Tuning a nanobody against a phage PEGA domain protein

The target, a PEGA domain-containing protein from unclassified Caudoviricetes, possibly just one domain of it: MLLQILPNPGGDPETFDLTFNVTDADGAVEGASVTVDNKTCTTGSAGCCTIKGVAKGEQTVVVSKTGYNDYSSSITVSANDTVSVVLTKG

The starting binder, a 116-residue nanobody: EVQLVESGGGLVQAGGSLRLSCAASGSIGSIVFMGWYRQAPGKQRVVVASIDNKGNPFYSNSVKGRFTISRDNAKNTVYLQMNSLKPEDTAVYYCWLHDIDNNEYWGQGTQVTVSS

A model of the two together, with the target as the first chain:
Amino acid sequence: MLLQILPNPGGDPETFDLTFNVTDADGAVEGASVTVDNKTCTTGSAGCCTIKGVAKGEQTVVVSKTGYNDYSSSITVSANDTVSVVLTKG
Amino acid sequence: EVQLVESGGGLVQAGGSLRLSCAASGSIGSIVFMGWYRQAPGKQRVVVASIDNKGNPFYSNSVKGRFTISRDNAKNTVYLQMNSLKPEDTAVYYCWLHDIDNNEYWGQGTQVTVSS
């Protein structure tokens, strides 16, 4: 019986799209800067923005806006996903 | 190209209930968040509720426990069940969505009036 060479199903790095929703005690936070994997988006009027192409694995989420305490947290990126962030005023 | 159509608004007495619906159509990317804002006369538009594509909701403190948001991903439709309505809930309610490509779309609004 001949041994068949099967394709390797792994190989290429994977990336995923993350959509952030940034809020404070009063609701949605517009104009917040979200950075992950050296890519940045700015939240719109509903407090959301999307960063496309975030590398799989452990990533640091940084969120900032003037008048708010800076936010920094680790996430594990393994699929397209949503990330909820709560900011506190400084 | 993208249209959001709200329905279900109207006049209701305090303590009553209404259910809002908003259907999205057109050339839409994958919808990530859908939700509702409202604008009372002379006031700024404020968030009411939102819901992500996995069904995780967010509610403003003013409506928490009284309103329930839900969505039907197959129909690109978001719903807002409004119970225990108060005169303070009187506003134009606007549907909105945010897609995976960072596009944001808004409906034209539906009036909700709660009489005492």
């Amino acid at each position: 019986m001949l041994l068949q060479i099967l394709p390797n199903p792994g190989g290429d790095p994977e990336t995923f799209d993350l959509t952030f929703n940034v809020t404070d005690a009063d609701g949605a936070v517009e104009g917040a800067s979200v950075t992950v994997d050296n890519k940045t988006c700015t939240t719109g009027s509903a407090g959301c923005c999307t960063i496309k192409g975030v590398a799989k694995g452990e990533q640091t989420v940084v969120v900032s806006k003037t008048g708010y305490n800076d936010y920094s947290s680790s996430i594990t990126v393994s699929a397209n996903d949503t990330v909820s962030v709560v900011l506190t005023k400084g | 190209e993208v249209q959001l159509v709200e329905s279900g608004g109207g006049l209701v007495q305090a303590g009553g209930s209404l259910r809002l619906s908003c259907a999205a159509s057109g050339s839409i990317g994958s919808i990530v968040f859908m939700g509702w804002y409202r604008q009372a006369p002379g006031k700024q538009r404020v968030v009411v509720a939102s819901i992500d594509n996995k069904g995780n909701p967010f509610y403003s403190n003013s409506v928490k426990g009284r309103f329930t948001i839900s969505r039907d991903n197959a129909k690109n439709t978001v719903y807002l069940q409004m119970n225990s309505l108060k005169p303070e809930d009187t506003a134009v309610y606007y549907c909105w969505l945010h897609d995976i490509d960072n596009n944001e779309y808004w409906g034209q609004g539906t009036q909700v009036t709660v009489s005492s």

The site spans target strands carrying D17, T19, N21, T23, G47 to T50, K52, D81 and T82, plus loop residues A25 to A28, S45 and A46. Numbering is sequential along each chain, with no antibody scheme. Nothing here rests on measurement; every structure and effect is predicted. Each variant is built on the best design so far, the incumbent, and compared with it.

True or false: N102D in the binder's CDR3 boosts predicted affinity? False, it goes down. N102 packs against target C49 and T50 and hydrogen bonds to the T50 backbone. Aspartate keeps all that and adds another bond to T50, but the binder's H98 loses its own bond to T50 and its contact with C49. The new bond may come at a neighbor's expense.

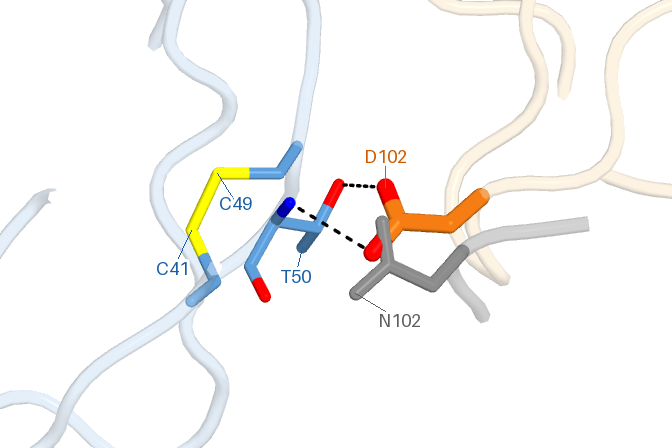
N102D beside target C41, C49 and T50, with the old side chain gray, the new one orange and target residues blue. Only one of the repeated predictions is pictured each time, with dashes for its possible hydrogen bonds; the description keeps to bonds found in a majority of the models.

Up, down or flat: where does E104D, also in CDR3, send predicted binding? Down. The glutamate hydrogen bonds to target S45 and the backbone of A46, while aspartate makes no lasting contact. It has the same charge but is a carbon shorter, so reach is the likely problem.

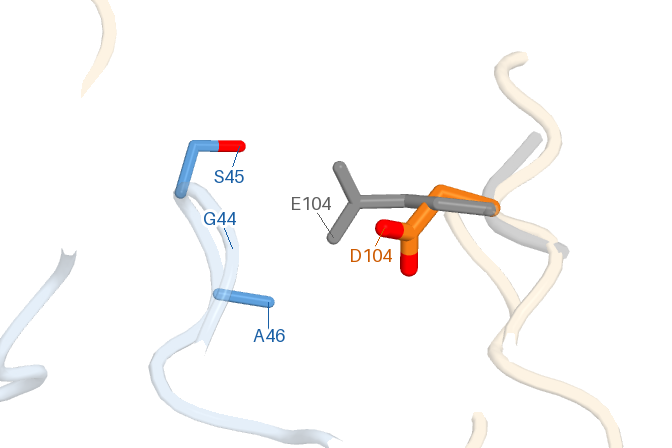
E104D with target G44, S45 and A46.

Is the binder predicted to be worse after D99T in CDR3? No, it is expected to bind better, and this variant becomes the incumbent. Both side chains only graze target T50, so the contacts don't explain the gain. Removing a negative charge or changing the loop's preferred shape could contribute.

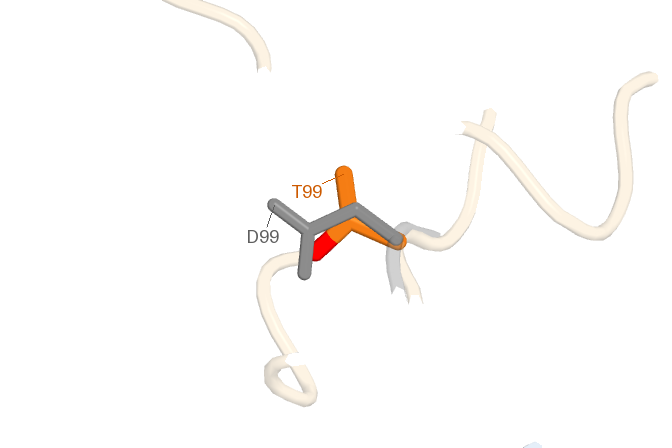
D99T, with no target residue near enough to draw.

How does N102D fare with T99 in place? It is predicted to underperform the incumbent. Aspartate again adds a hydrogen bond to target T50, and the binder's H98 again loses its hold on C49 and T50. Small packing shifts elsewhere apparently don't compensate, and N102 stays.

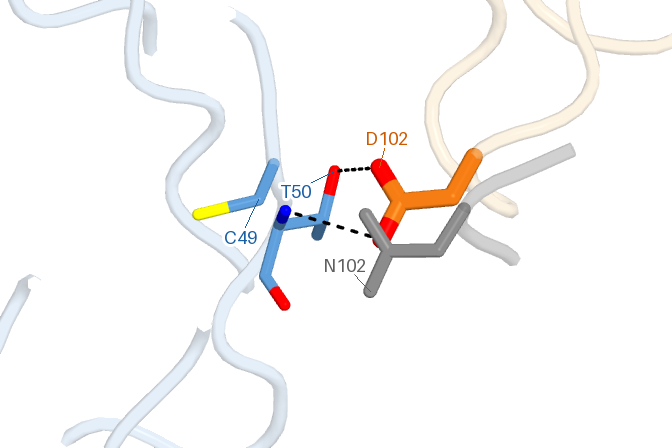
N102D in the T99 background, with target C49 and T50.

True or false: W96Y in CDR3 raises predicted affinity? False, it falls sharply. Tryptophan lies across target A46 and C48, whereas tyrosine reaches only A46. The binder's H98 also slips off C49, and its E104 loses the bond to the A46 backbone. These small target residues seem to need the broad double ring to cover them.

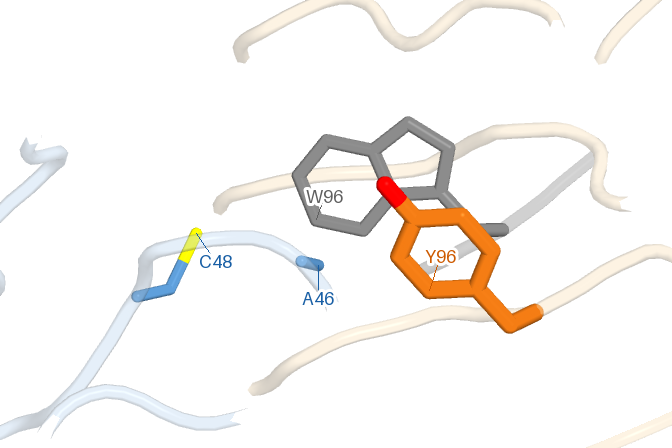
W96Y with target A46 and C48.

Does N102L move predicted binding up, down or nowhere? Down, a long way. The variant has no reliable modelled pose, so its contacts can't be read. Leucine is close to asparagine in size but cannot form a side-chain hydrogen bond to the target's T50 backbone. Together with the aspartate results, this suggests the position suits a neutral polar group.

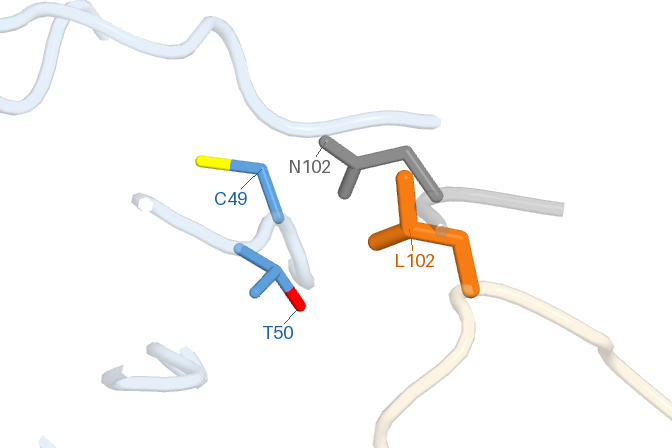
N102L with target C49 and T50.

Does V32P in CDR1 leave a worse binder? No, predicted binding improves, and P32 joins T99 in the incumbent. Proline rests on target T19 just as valine does, and the only other changes are losses: binder Y37's bond to the A46 backbone and binder I100's packing on T50. The contacts offer no explanation, though proline may steady the loop in a useful shape.

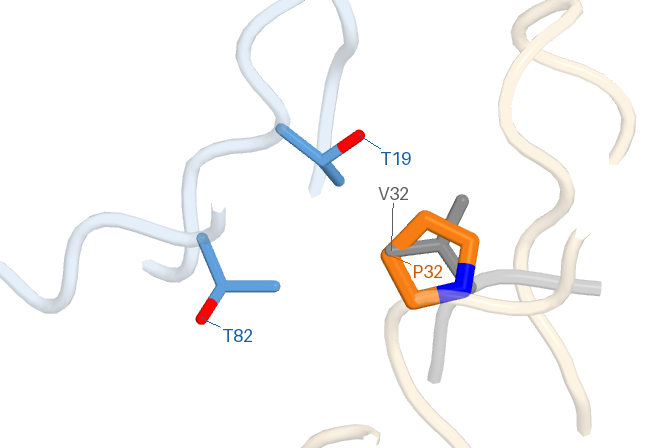
V32P with target T19 and T82.

How do S50K and F58W, made together in CDR2, compare with the incumbent? The pair is predicted to outperform it, and both are carried forward. Serine only brushes target N21, while the long lysine hydrogen bonds to N21 and the A46 backbone. Tryptophan keeps phenylalanine's packing on T23 and extends to G27.

The binder's framework adjusts too: Y37 gains bonds to S45 and the A46 backbone, and V47 shifts from G27 to A46. In CDR3, E104 gives up its bond to S45. Since the mutations arrive together, neither can claim the gain alone.

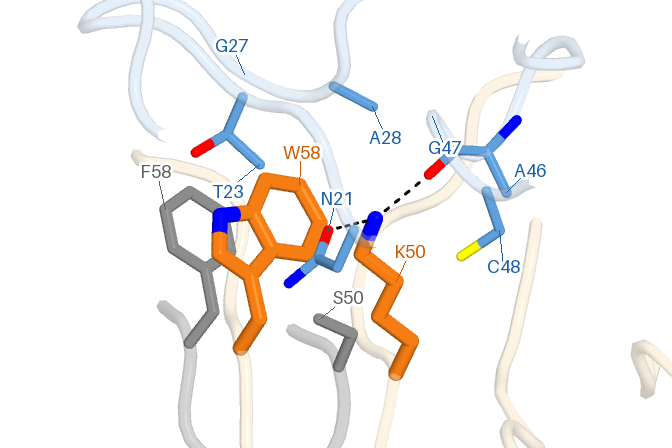
S50K and F58W with target N21, T23, G27, A28, A46, G47 and C48.

True or false: W58S improves predicted affinity? False, it drops steeply. Serine gives up the packing on target T23 and G27 and only skims N21. The binder's Y37 bond to S45 and V47 contact with A46 go too. A large ring appears to matter here, although this doesn't tell us whether tryptophan beats the original phenylalanine.

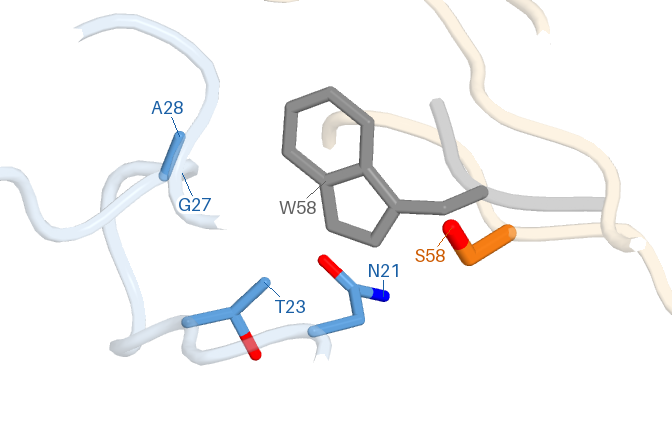
W58S with target N21, T23, G27 and A28.

Up, down or flat for predicted binding with K50Q? Down. Glutamine keeps the hydrogen bond to target N21 but misses the A46 backbone, and the binder's Y37 loses its bonds to S45 and A46. Lysine's extra length and charged tip probably let it link both parts of the site.

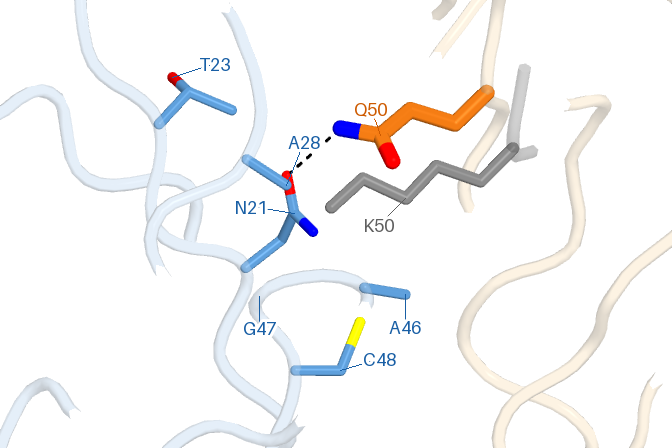
K50Q with target N21, T23, A28, A46, G47 and C48.

Is the binder worse with I100V and D101L together in CDR3? Yes, it is predicted to bind far worse. Isoleucine packs against target D17, while the shorter valine makes only glancing contact with T19, T50 and K52. Leucine still touches K52 but cannot replace aspartate's salt bridge to it. Losing that charge pair is a plausible cause, but the two effects can't be separated.

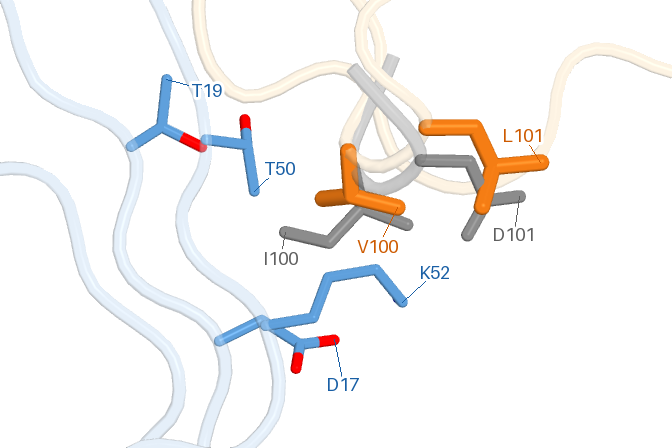
I100V and D101L with target D17, T19, T50 and K52.

How does P32L measure up against the incumbent? It is predicted to fall far short. Proline sits against target T19, but with leucine the model finds no convincing pose. Valine and proline both fit here and both are compact, so leucine may be too bulky, besides giving up proline's rigidity.

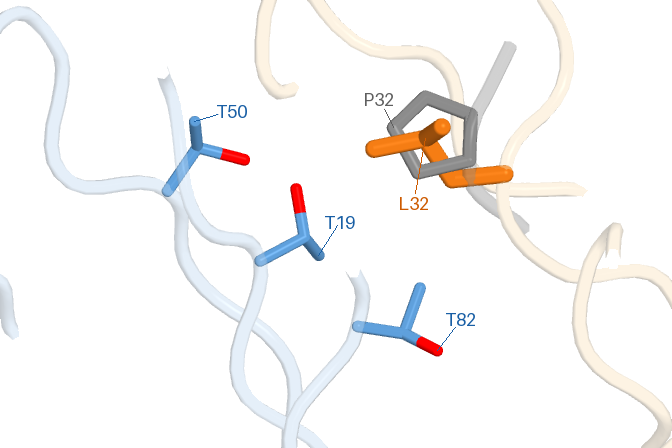
P32L with target T19, T50 and T82.

True or false: K50V strengthens predicted binding? False, it weakens greatly. Valine hardly reaches target N21 and forms neither of lysine's hydrogen bonds, and the binder's Y37 and V47 rearrange around S45 and A46. Glutamine, which keeps the N21 bond, costs less, consistent with a need for both length and a polar tip.

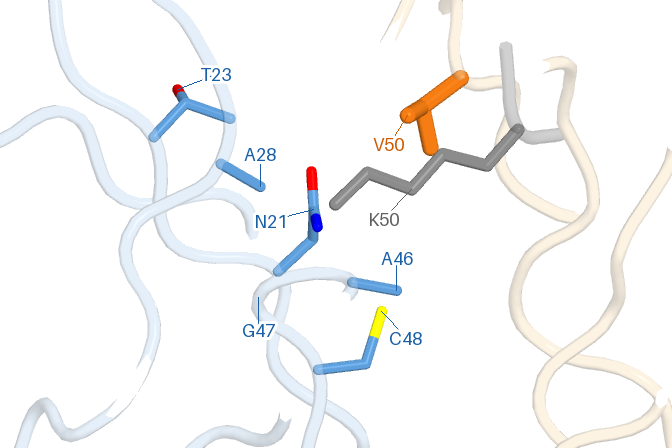
K50V with target N21, T23, A28, A46, G47 and C48.

Which way does N102D move predicted binding now that P32, K50 and W58 are present? Down, and this time by a lot. Aspartate keeps the bond to the target's T50 backbone, adds another to T50 and packs against C49. Farther off, the binder's Y37 loses its bond to S45, and both Y37 and V47 lose their packing on A46. Extra local contacts evidently don't guarantee a better design, and the added charge may suit this patch poorly.

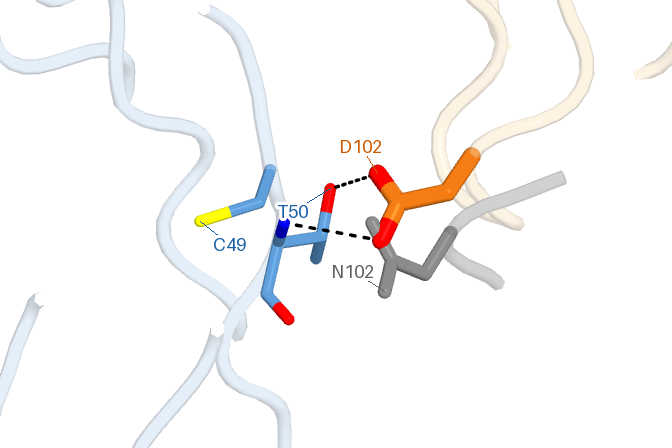
N102D in the P32, K50, W58 and T99 background, with target C49 and T50.

Does D52E in CDR2 make for a worse binder? Yes, predicted binding is much weaker. Both acids pack against target T82 and hydrogen bond to it, but the longer glutamate brings its negative charge close to target D81. Repulsion between them is the likely cost.

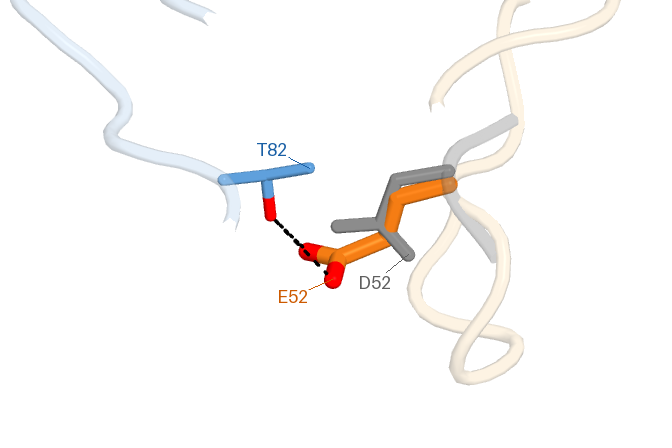
D52E with target T82.

How does F33I in CDR1 compare with the incumbent? It is predicted to do far worse. Phenylalanine spans target T19, N21, C48 and T82, while isoleucine holds only N21 and C48. The binder's D52 also loses its bond to T82. A greasy side chain alone seems insufficient where a flat ring can bridge neighboring strands.

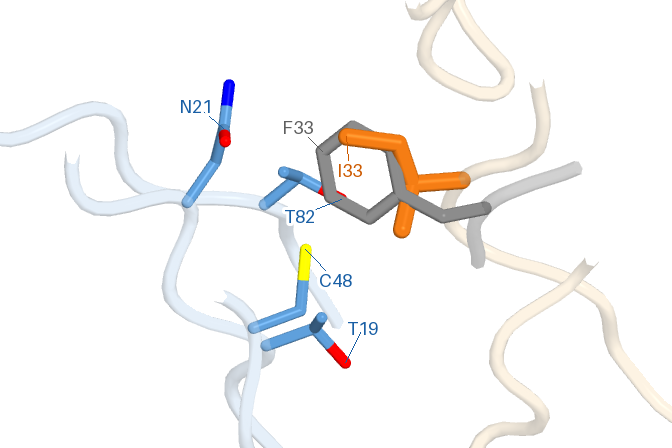
F33I with target T19, N21, C48 and T82.

True or false: D52R boosts predicted affinity? False, it plunges. Aspartate bonds to target T82, and although arginine could in principle pair with nearby D81, the variant yields no trustworthy pose. Longer side chains of either charge fare badly here, which suggests that a short reach matters as well as charge.

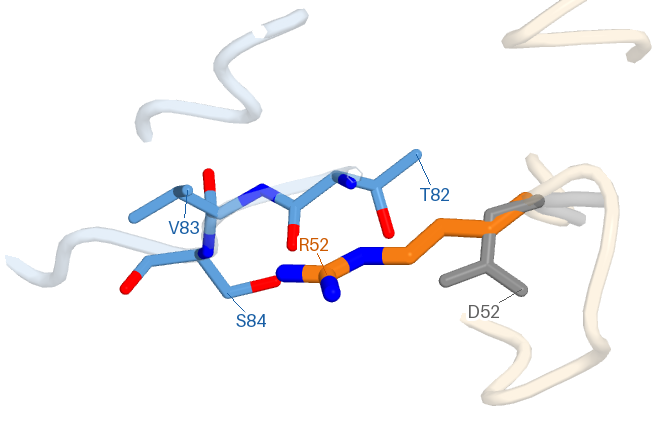
D52R laid onto the earlier design's pose, with target T82, V83 and S84.

The best design overall carries V32P, S50K, F58W and D99T. It is predicted to bind far better than the starting nanobody, and its modelled interface is confident.

Its sequence: EVQLVESGGGLVQAGGSLRLSCAASGSIGSIPFMGWYRQAPGKQRVVVAKIDNKGNPWYSNSVKGRFTISRDNAKNTVYLQMNSLKPEDTAVYYCWLHTIDNNEYWGQGTQVTVSS

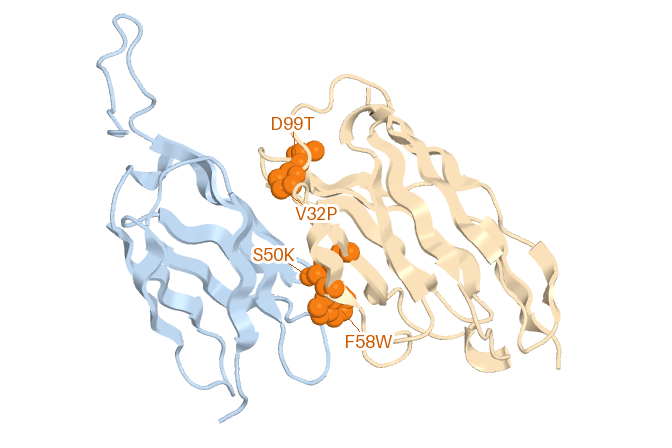
The final complex, with the target pale blue, the binder pale orange and side chains that differ from the start as orange spheres.

So what does this target want? The predictions favor broad aromatic rings over its small surface residues: binder F33 across T19, N21, C48 and T82, W96 over A46 and C48, and W58 over T23 and G27. They favor a compact proline at binder position 32, against T19, and threonine over aspartate at 99, though the contacts explain neither preference.

Among the binder's polar groups, the predictions favor a long lysine at 50 to reach N21 and the A46 backbone, a short aspartate at 52 for T82, and a neutral asparagine at 102 for the T50 backbone. Glutamate beats aspartate at 104 in the starting design, though it is not among the final contacts. I100 and D101, which meet target D17 and K52, are best kept as a pair. The modelled interface also uses binder K54 against D81, H98 on C48 to T50, and framework Y37, V47 and N61 along the target's loops, none of them mutated here.

The predictions argue against shrinking the rings, shortening residue 50, lengthening residue 52, putting leucine at 32, and placing either an acid or a leucine at 102, even when the change adds a hydrogen bond.